# Reshaping an antibody interface against a GYD family protein

The target was a bacterial GYD family protein: MALYMTQFSYSSDAWAALAKRPEDRGKVFGALVERFGGKFHDIYYCFGDYDGLVMYEAPDNATAAAIVVAATSPGHLKATKTTPLFTMSDAMELLRRAGGVSYRAPA

The starting binder was an antibody Fv, made of heavy-chain and light-chain variable domains: VH: QVQLVQSGAEVKKPGASVKVSCKAFGYTFTRYYMHWVRQAPGQGLEWVGWIKPKFGNTNYAQKFQGRVTMTRDTSISTAYMELSRLRSDDTAVYYCARDRRPGNALAIWGQGTMVTVSS VL: DIQMTQSPSSVSASVGDRVTIACRASESISKNLNWYQQRPGKAPQLLIYAAAKLQSGVPSRFSGSGSGTDFTLTINSLQPEDFATYYCQQGQYVPPTFGGGTKLEIK

Here is the predicted structure of the unmutated complex.
């Protein structure tokens, strides 16, 4: 299982619908993630270039992509950005590996 | 300290239902999936399903679909598993177990609840 | 569902022996293989996660290895408290599935 963050933005129509009839989008997205064999962790709204983010696990990149395509297909999201995440344990391992080699910068 | 404490042993007749509780201590209950795993006497481990406490989403092993319901009460950090239409082969110890985050390794286990189904 | 096959189903050994237990998955699970110890009358306890990572508090005489479909648990210098049943479990795909167990008995 790999860990992902997807940042998303709603269309104006989607915001209007949510303001009229608020609902827990984490429950709806979590059900979608689990239908693809993933695990859903959290949703947060952040109000900037993106309107929120979701954190979830999926077996692989293709499954994470399928989740994102399924979530965007109704047309209520105007933008998404999906970023694979590394735990601190994974980061320590990759940093140790990277620190064991040298790289010559362009001259 | 992180702990899961389950309800006590139950004796049931075929056709009845049982509801087992699992109270979480020492961690944020809503952050982790809660799994249920059973073990018939002298047998191996069998996954029953899970619940995400924050959202209430559930996933059940196919053999239990239609007979098991997993719920939670986040105000008291407690998960529940209800198994209906009991039969003798449901006799087992039922465990709740919290996974690691991320992944499906089961890091914290409850003490188990013996459910005996006999006529 | 991913079938998990453990071998042997039981093993007799003496204190101080080295014991190896095998687990095979019906298809690749990458490194998402976990090992549990269950002492008689007790709940299982996590020993190893992600094929080779020791859970906190687990003695260093326990080690895990493998990737893909073939995995092993090794116990170096068996102690009296190690006589228990050991289970493997895959965590890559839903439903998570367990091996049939290996009972380690005193010779």
């Amino acid at each position: 299982m790999a860990l992902y963050m997807t940042q998303f933005s709603y269309s104006s129509d989607a915001w209007a619908a949510l303001a009229k009839r608020p609902e827990d989008r984490g429950k709806v997205f979590g059900a979608l993630v689990e239908r693809f064999g993933g695990k859903f962790h959290d949703i947060y709204y952040c109000f900037g270039d993106y309107d929120g983010l979701v954190m979830y696990e999926a077996p692989d990149n293709a499954t994470a992509a399928a989740i994102v395509v399924a979530a965007t297909s109704p047309g209520h999201l105007k933008a998404t950005k999906t970023t694979p995440l590394f735990t601190m344990s994974d980061a320590m391992e990759l940093l140790r590996r990277a620190g064991g080699v040298s790289y010559r910068a362009p001259a | 300290q992180v702990q899961l404490v389950q309800s006590g042993a139950e004796v049931k007749k075929p056709g009845a239902s049982v509801k087992v509780s699992c109270k979480a201590f020492g961690y944020t209950f809503t952050r982790y999936y809660m799994h249920w795993v059973r073990q018939a006497p002298g047998q191996g481990l069998e996954w029953v399903g899970w619940i995400k406490p924050k959202f209430g989403n559930t996933n059940y092993a196919q053999k239990f679909q239609g007979r098991v319901t997993m719920t939670r009460d986040t105000s008291i950090s407690t998960a529940y598993m209800e198994l209906s239409r009991l039969r003798s082969d449901d006799t087992a110890v039922y465990y709740c177990a919290r996974d690691r985050r991320p992944g499906n390794a089961l890091a914290i286990w409850g003490q188990g609840t013996m459910v005996t189904v006999s006529s | 569902d991913i079938q998990m096959t453990q071998s042997p189903s039981s093993v007799s050994a003496s204190v101080g022996d080295r014991v190896t237990i095998a687990c095979r998955a019906s298809e690749s699970i990458s490194k998402n293989l976990n090992w549990y110890q269950q002492r008689p009358g007790k709940a299982p306890q996590l020993l190893i996660y992600a094929a080779a990572k020791l859970q906190s508090g687990v003695p260093s005489r326990f080690s895990g290895s493998g990737s893909g479909t073939d995995f092993t648990l090794t116990i170096n210098s068996l102690q009296p408290e190690d006589f228990a049943t050991y289970y493997c479990q895959q965590g890559q795909y839903v439903p998570p599935t367990f091996g049939g167990g290996t009972k380690l008995e005193i010779k």

Residues are numbered sequentially along each chain, without an antibody numbering scheme. The site centred on a target strand running from K39 to I43. On one side lay a helix bearing G26, K27, G30, A31 and E34, while M1, E57, P59, T87, S89 and D90 extended the surface elsewhere.

All structures and binding outcomes here were computational predictions, and none was measured. Each step made two substitutions in the incumbent, the best design up to that point, and was judged against it.

## The central strand and its neighbouring helix

Step 1 made heavy-chain D99K and N104L. Both original residues held target K39, D99 through a salt bridge and N104 through a hydrogen bond and packing. Predicted affinity was far lower, and the variant could not be placed reliably on the target. Setting lysine against lysine probably turned attraction into repulsion, although leucine's inability to form a side-chain hydrogen bond may also have mattered.

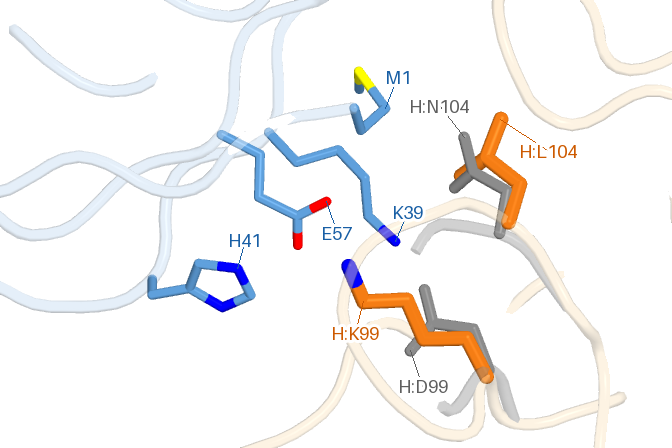
Heavy-chain D99K and N104L are laid onto the earlier pose near target M1, K39, H41 and E57, with old side chains gray, new ones orange and target residues blue. Each close-up shows one of several predicted models, with close polar atoms joined by dashes; some don't hold up in repeat predictions, and the text doesn't count them.

Step 2 combined heavy-chain N57D and T58R. N57 had only grazed target K27, G30, A31 and E34, and T58 had grazed E34. The modelled interface deteriorated sharply, leaving no dependable pose. An aspartate close to the acidic E34 may have been repelled, but its effect could not be separated from the arginine's.

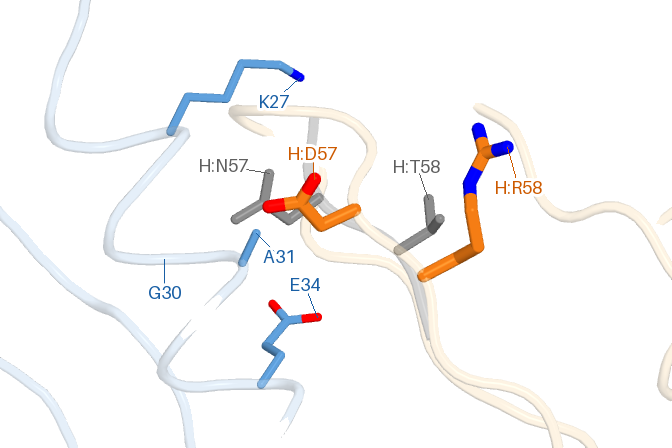
Heavy-chain N57D and T58R are shown with target K27, G30, A31 and E34.

Step 3 tried heavy-chain R101H and N104Q. R101 had packed against and hydrogen-bonded to target H41 and formed a salt bridge with D42, while N104 had engaged K39. Predicted affinity was about the same, so the starting design remained the incumbent. Histidine kept the H41 contacts without the salt bridge, and glutamine rested on target M1 instead of K39. Neither original side chain appeared indispensable.

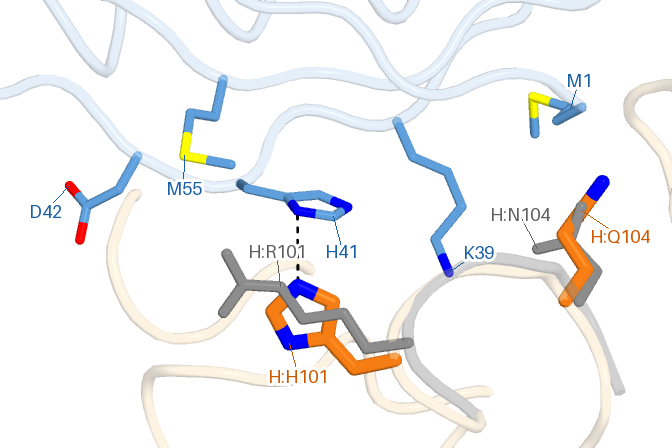
Heavy-chain R101H and N104Q are shown with target M1, K39, H41 and D42.

Step 4 made heavy-chain N57L and N104T, replacing the asparagine that skimmed the target helix and the one hydrogen-bonded to target K39. Predicted affinity was higher, and this variant became the incumbent. L57 settled against target G30, A31 and F40. T104 touched K39 without the hydrogen bond, and heavy-chain R101 lost its salt bridge to target D42. Glycine and alanine leave a shallow nonpolar patch on a helix, which leucine plausibly covered better than asparagine, though threonine may have shared the credit.

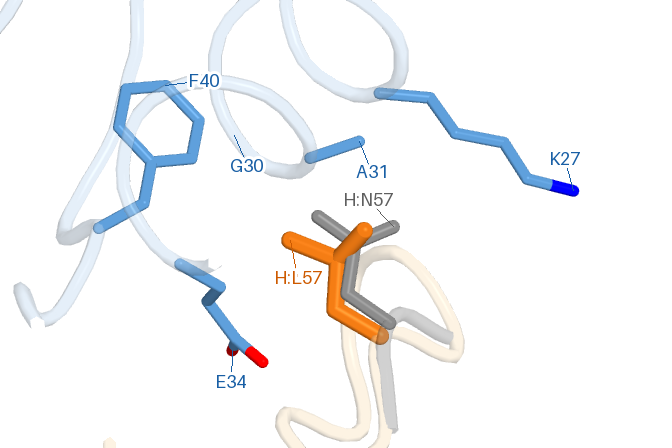
Heavy-chain N57L is shown with target K27, G30, A31, E34 and F40.

## Around target H41 and P59

Step 5 introduced heavy-chain K52Q and R101P. K52 had hydrogen-bonded to the backbone of target F40 and H41, and R101 had bonded to and lain against H41. Predicted affinity was essentially unchanged, and the incumbent stayed. Q52 retained the bond to F40, whereas P101 made only glancing contact. This suggested that a close grip on H41 was optional.

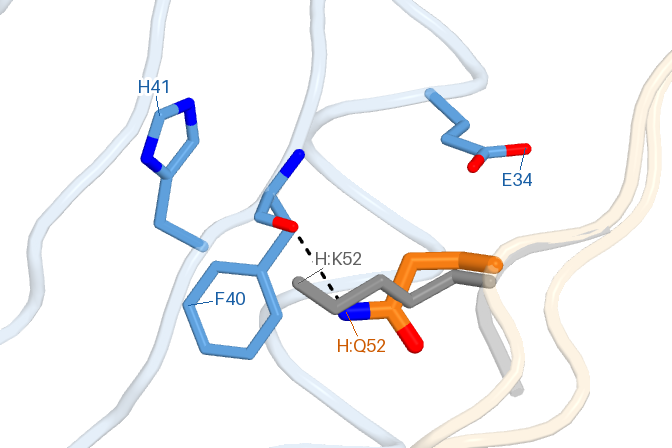
Heavy-chain K52Q is shown with target E34, F40 and H41.

Step 6 paired heavy-chain R101K, at that same H41 contact, with light-chain Q92H. Q92 had hydrogen-bonded to the backbone of target M1 and P59. The modelled interface deteriorated greatly. K101 still touched H41 and H92 leaned on P59, but their hydrogen bonds were gone, and light-chain Y93 lost its packing against P59. Since other replacements of R101 had been tolerated, the light-chain substitution was the likelier cause.

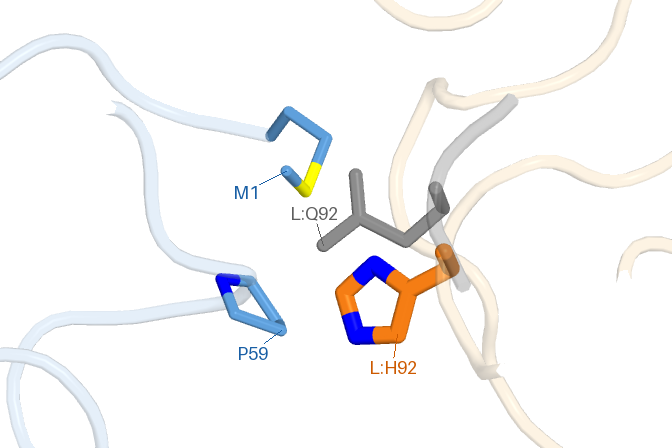
Light-chain Q92H is shown with target M1 and P59.

## The helix face and the CDR3 loops

Step 7 made heavy-chain T28D and F55L. T28 had no persistent contact, while F55 spread across target D24, G26, K27, F40 and D42. Predicted affinity fell steeply. Leucine reached only K27 and F40, and neighbouring heavy-chain K54 lost its salt bridge to D42. A broad aromatic ring seemed to suit this surface better than a branched chain, although the added charge at position 28 was not tested alone.

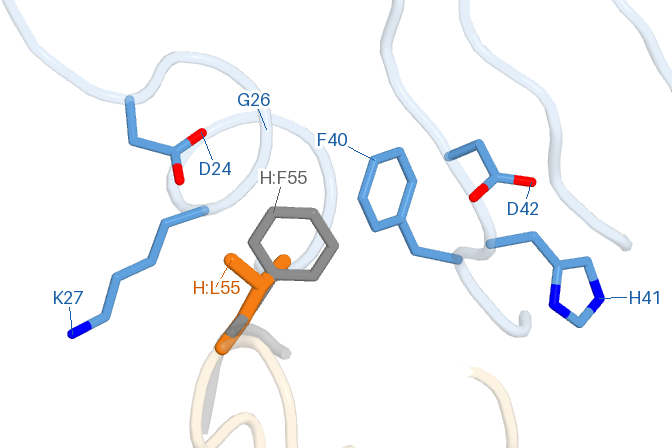
Heavy-chain F55L is shown with target D24, G26, K27, F40 and D42.

Step 8 combined the heavy-chain reversion L57N with heavy-chain G103T. L57 had covered target G30, A31 and F40, and the G103 backbone had hydrogen-bonded to target K39 and E57. The result was a much lower predicted affinity. T103 preserved those backbone bonds, but N57 merely brushed the helix. This supported the value of nonpolar packing at position 57, without excluding a cost from losing glycine's flexibility.

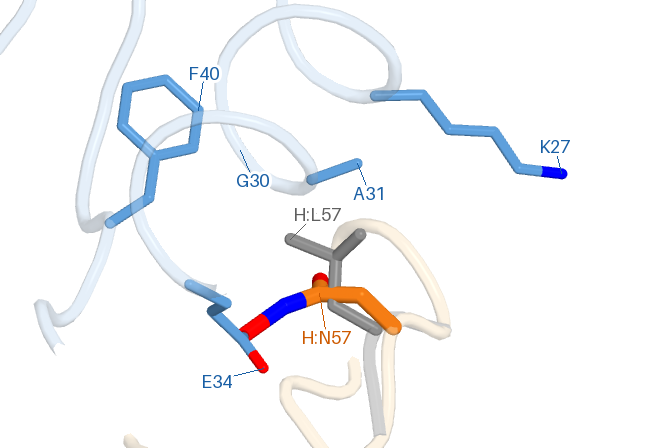
Heavy-chain L57N is shown with target G30, A31, E34 and F40.

Step 9 tried heavy-chain T104Q and light-chain Q92V. T104 had rested on target K39, and Q92 had bonded to the target backbone at M1 and P59. The modelled interface deteriorated severely. Q104 made little contact, and V92 touched M1 and P59 without hydrogen bonds. As in step 6, light-chain K53 lost its bond to target S89. Glutamine at 104 had been tolerated in step 3, so suspicion again fell on position 92.

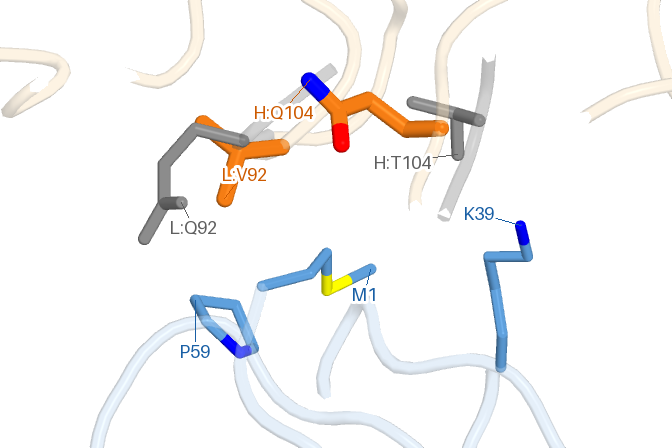
Heavy-chain T104Q and light-chain Q92V are shown with target M1, K39 and P59.

## Around target E34, K39 and F40

Step 10 made heavy-chain D99I and G103Y, changing the salt-bridge partner of target K39 and the glycine whose backbone bonded to target K39 and E57. Predicted affinity was far lower, and no trustworthy pose emerged. Isoleucine could not balance the lysine's charge, and tyrosine may have crowded a closely fitting loop. Either could have explained the loss.

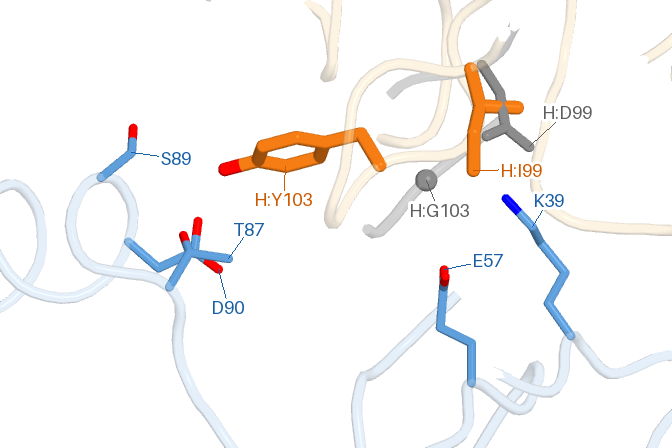
Heavy-chain D99I and G103Y are laid onto the earlier pose near target K39, E57, T87, S89 and D90.

Step 11 paired heavy-chain Y33N with light-chain N32E. Y33 had packed against target E34 and K39 and hydrogen-bonded to E34 and the F40 backbone, while N32 had scarcely reached target M1. The modelled interface deteriorated drastically, with no reliable placement of the antibody. Asparagine was probably too short to do the work of tyrosine's ring and hydroxyl, though the new glutamate may have contributed.

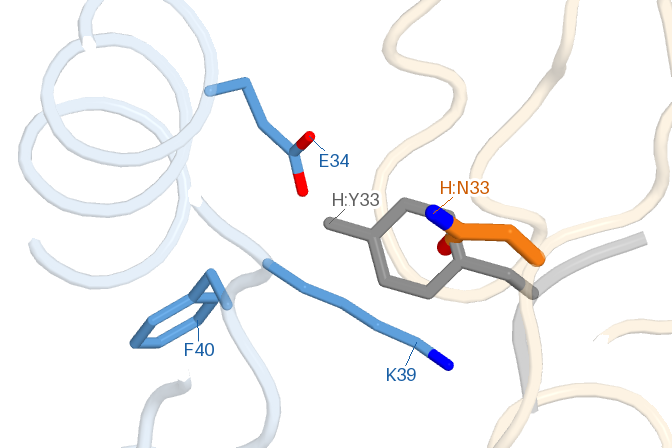
Heavy-chain Y33N is shown with target E34, K39 and F40.

Step 12 introduced heavy-chain K52N and F55Y. K52 had bonded to the backbone of target F40 and H41, and F55 had covered target D24, G26, K27, F40 and D42. The modelled interface improved, and both substitutions passed into a new incumbent. N52 kept the F40 bond, and Y55 lay against G26, K27 and F40. Heavy-chain R100 gained a backbone hydrogen bond to target K39 and R101 regained its salt bridge to D42, while T104 slipped from K39. With contacts both gained and lost, the reason was unclear, though a compact amide beside a retained ring may have let the loops settle better.

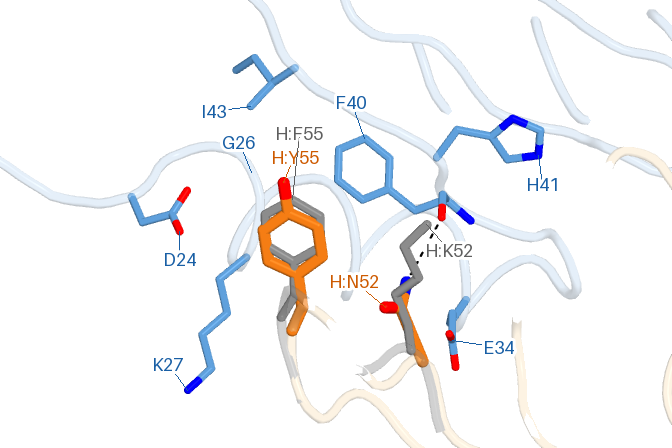
Heavy-chain K52N and F55Y are shown with target D24, G26, K27, F40 and H41.

Step 13 made heavy-chain Y33R and L57V. Y33 had linked target E34, K39 and F40, and L57 now sat on target G30 and A31. Predicted affinity dropped far below the incumbent's. R33 formed a salt bridge with E34 and touched K39, but lost the F40 backbone bond, and light-chain K53 lost its salt bridge to target D90. Valine still covered the helix patch, which suggested that the new charge pair was a poor exchange for tyrosine's fit.

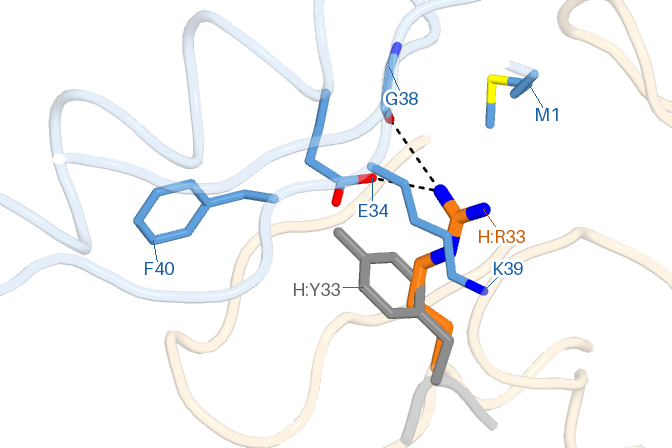
Heavy-chain Y33R is shown with target E34, G38, K39 and F40.

## From target M1 back to the strand

Step 14 combined heavy-chain T104F with light-chain G91W. Both old residues had lightly touched target M1, and T104 had also brushed K39. Predicted affinity was lower. Both new rings packed against M1, and F104 also met K39, but heavy-chain R101 lost its hydrogen bond to target H41 and P102 lost contact with target E57. The added bulk may have displaced CDR-H3.

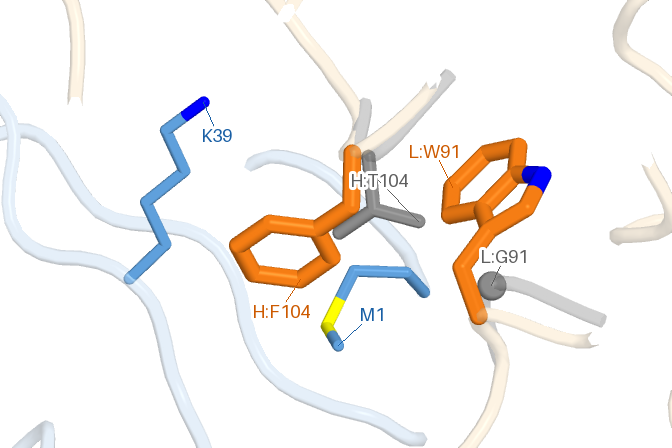
Heavy-chain T104F and light-chain G91W are shown with target M1 and K39.

Step 15 tried heavy-chain Y33L and D99E. Y33 had engaged target E34, K39 and F40, and D99 had paired with the charge of K39. The modelled interface deteriorated. Leucine kept only the K39 packing. E99 preserved the salt bridge but lay near the negative charge of target E57. Both the missing hydrogen bonds and repulsion from the longer acid were plausible costs.

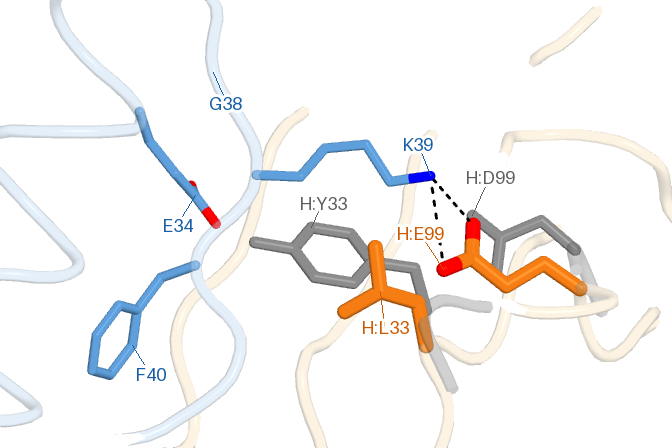
Heavy-chain Y33L and D99E are shown with target E34, G38, K39 and F40.

## The CDR-H2 and CDR-L3 flanks

Step 16 made heavy-chain Y55H and light-chain V94N. Y55 had lain against target G26, K27 and F40, and V94 against target G37. Predicted affinity was much lower. N94 still touched G37, but H55 lost G26, as leucine had in step 7, and heavy-chain W50 lost its hydrogen bond to target E34. The smaller, more polar ring probably covered this surface less well, though added polarity at position 94 could also have hurt.

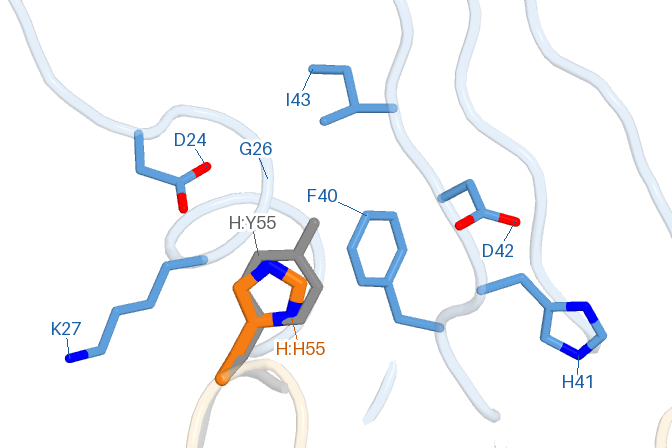
Heavy-chain Y55H is shown with target D24, G26, K27, F40 and D42.

Step 17 paired heavy-chain R101P with light-chain Q92N. R101 had held target H41 and D42, and Q92 the backbone of target M1 and P59. Predicted affinity held about level, and the incumbent was retained. Proline again made little contact, whereas N92 kept the backbone hydrogen bonds and packed against P59. Set beside the histidine and valine variants, this suggested that the amide at position 92 mattered more than its exact reach.

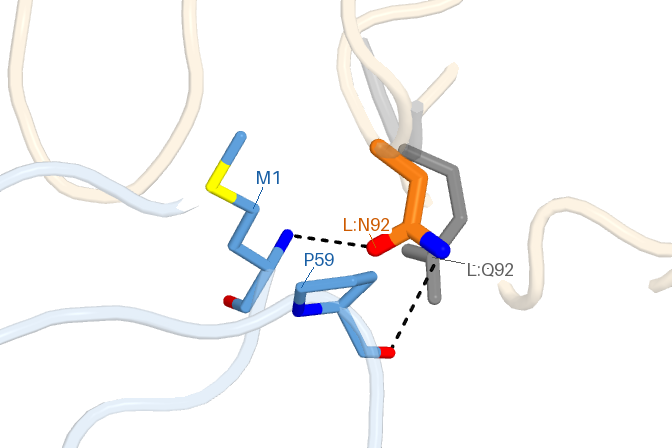
Light-chain Q92N is shown with target M1 and P59.

Step 18 introduced heavy-chain N52H and L57I. N52 had bonded to the target F40 backbone, and L57 had covered target G30 and A31. Predicted affinity was lower. H52 kept the bond and added packing on F40, while I57 extended to target K27 and E34. However, heavy-chain R100 and R101 lost the polar contacts gained in step 12. Extra local packing may have come at the expense of the overall fit.

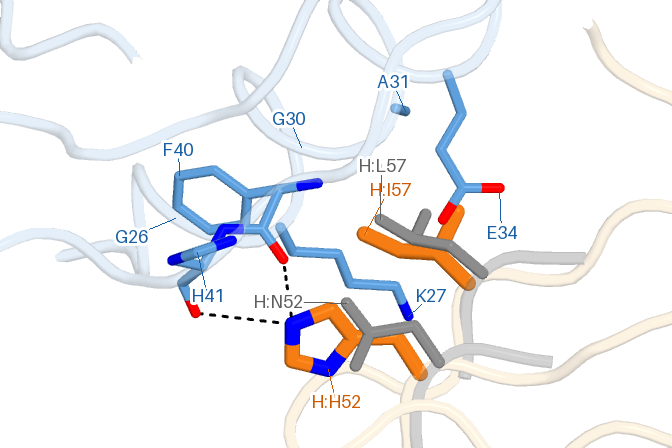
Heavy-chain N52H and L57I are shown with target K27, G30, A31, E34 and F40.

## The whole interface

The best design overall was the incumbent from step 12, carrying heavy-chain K52N, F55Y, N57L and N104T with an unchanged light chain. Its predicted affinity was far higher than the starting design's, and its interface was modelled with confidence.

Its sequence was: VH: QVQLVQSGAEVKKPGASVKVSCKAFGYTFTRYYMHWVRQAPGQGLEWVGWINPKYGLTNYAQKFQGRVTMTRDTSISTAYMELSRLRSDDTAVYYCARDRRPGTALAIWGQGTMVTVSS VL: DIQMTQSPSSVSASVGDRVTIACRASESISKNLNWYQQRPGKAPQLLIYAAAKLQSGVPSRFSGSGSGTDFTLTINSLQPEDFATYYCQQGQYVPPTFGGGTKLEIK

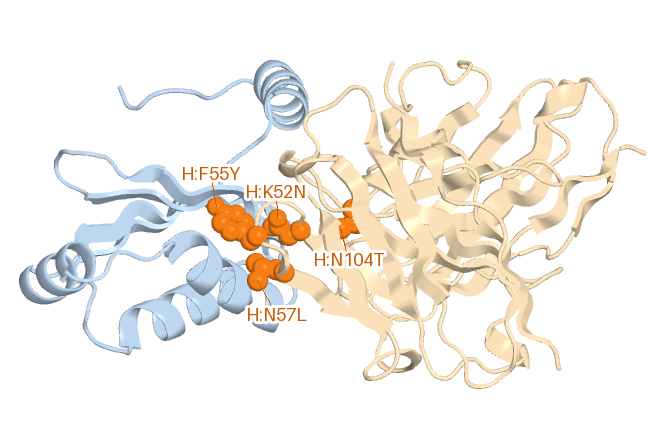
The whole final complex is shown with the target pale blue, the binder pale orange and the side chains that differ from the start as orange spheres.

Because substitutions came in pairs, preferences at single positions remained inferences. At the centre, the predictions favored a binder that surrounded target K39. On the heavy chain, this meant tyrosine at 33 to reach target E34 and F40 as well, a short acid at 99 for the salt bridge, and glycine at 103 with its backbone close to the target.

Along the helix and strand, they favored a large aromatic ring at heavy-chain 55, leucine at 57 over target G30 and A31, and a compact amide at 52 for the F40 backbone. Light-chain 92 was best served by glutamine or asparagine, bonding to the backbone of target M1 and P59. Heavy-chain 101 was comparatively permissive. Heavy-chain W50, K54 and P102 and light-chain K53 and Y93 also made contacts but were never varied.

The predictions argued against removing the acid facing target K39, placing an acid near target E34, replacing heavy-chain Y33, shrinking the ring at heavy-chain 55, or crowding target M1 with large aromatic side chains.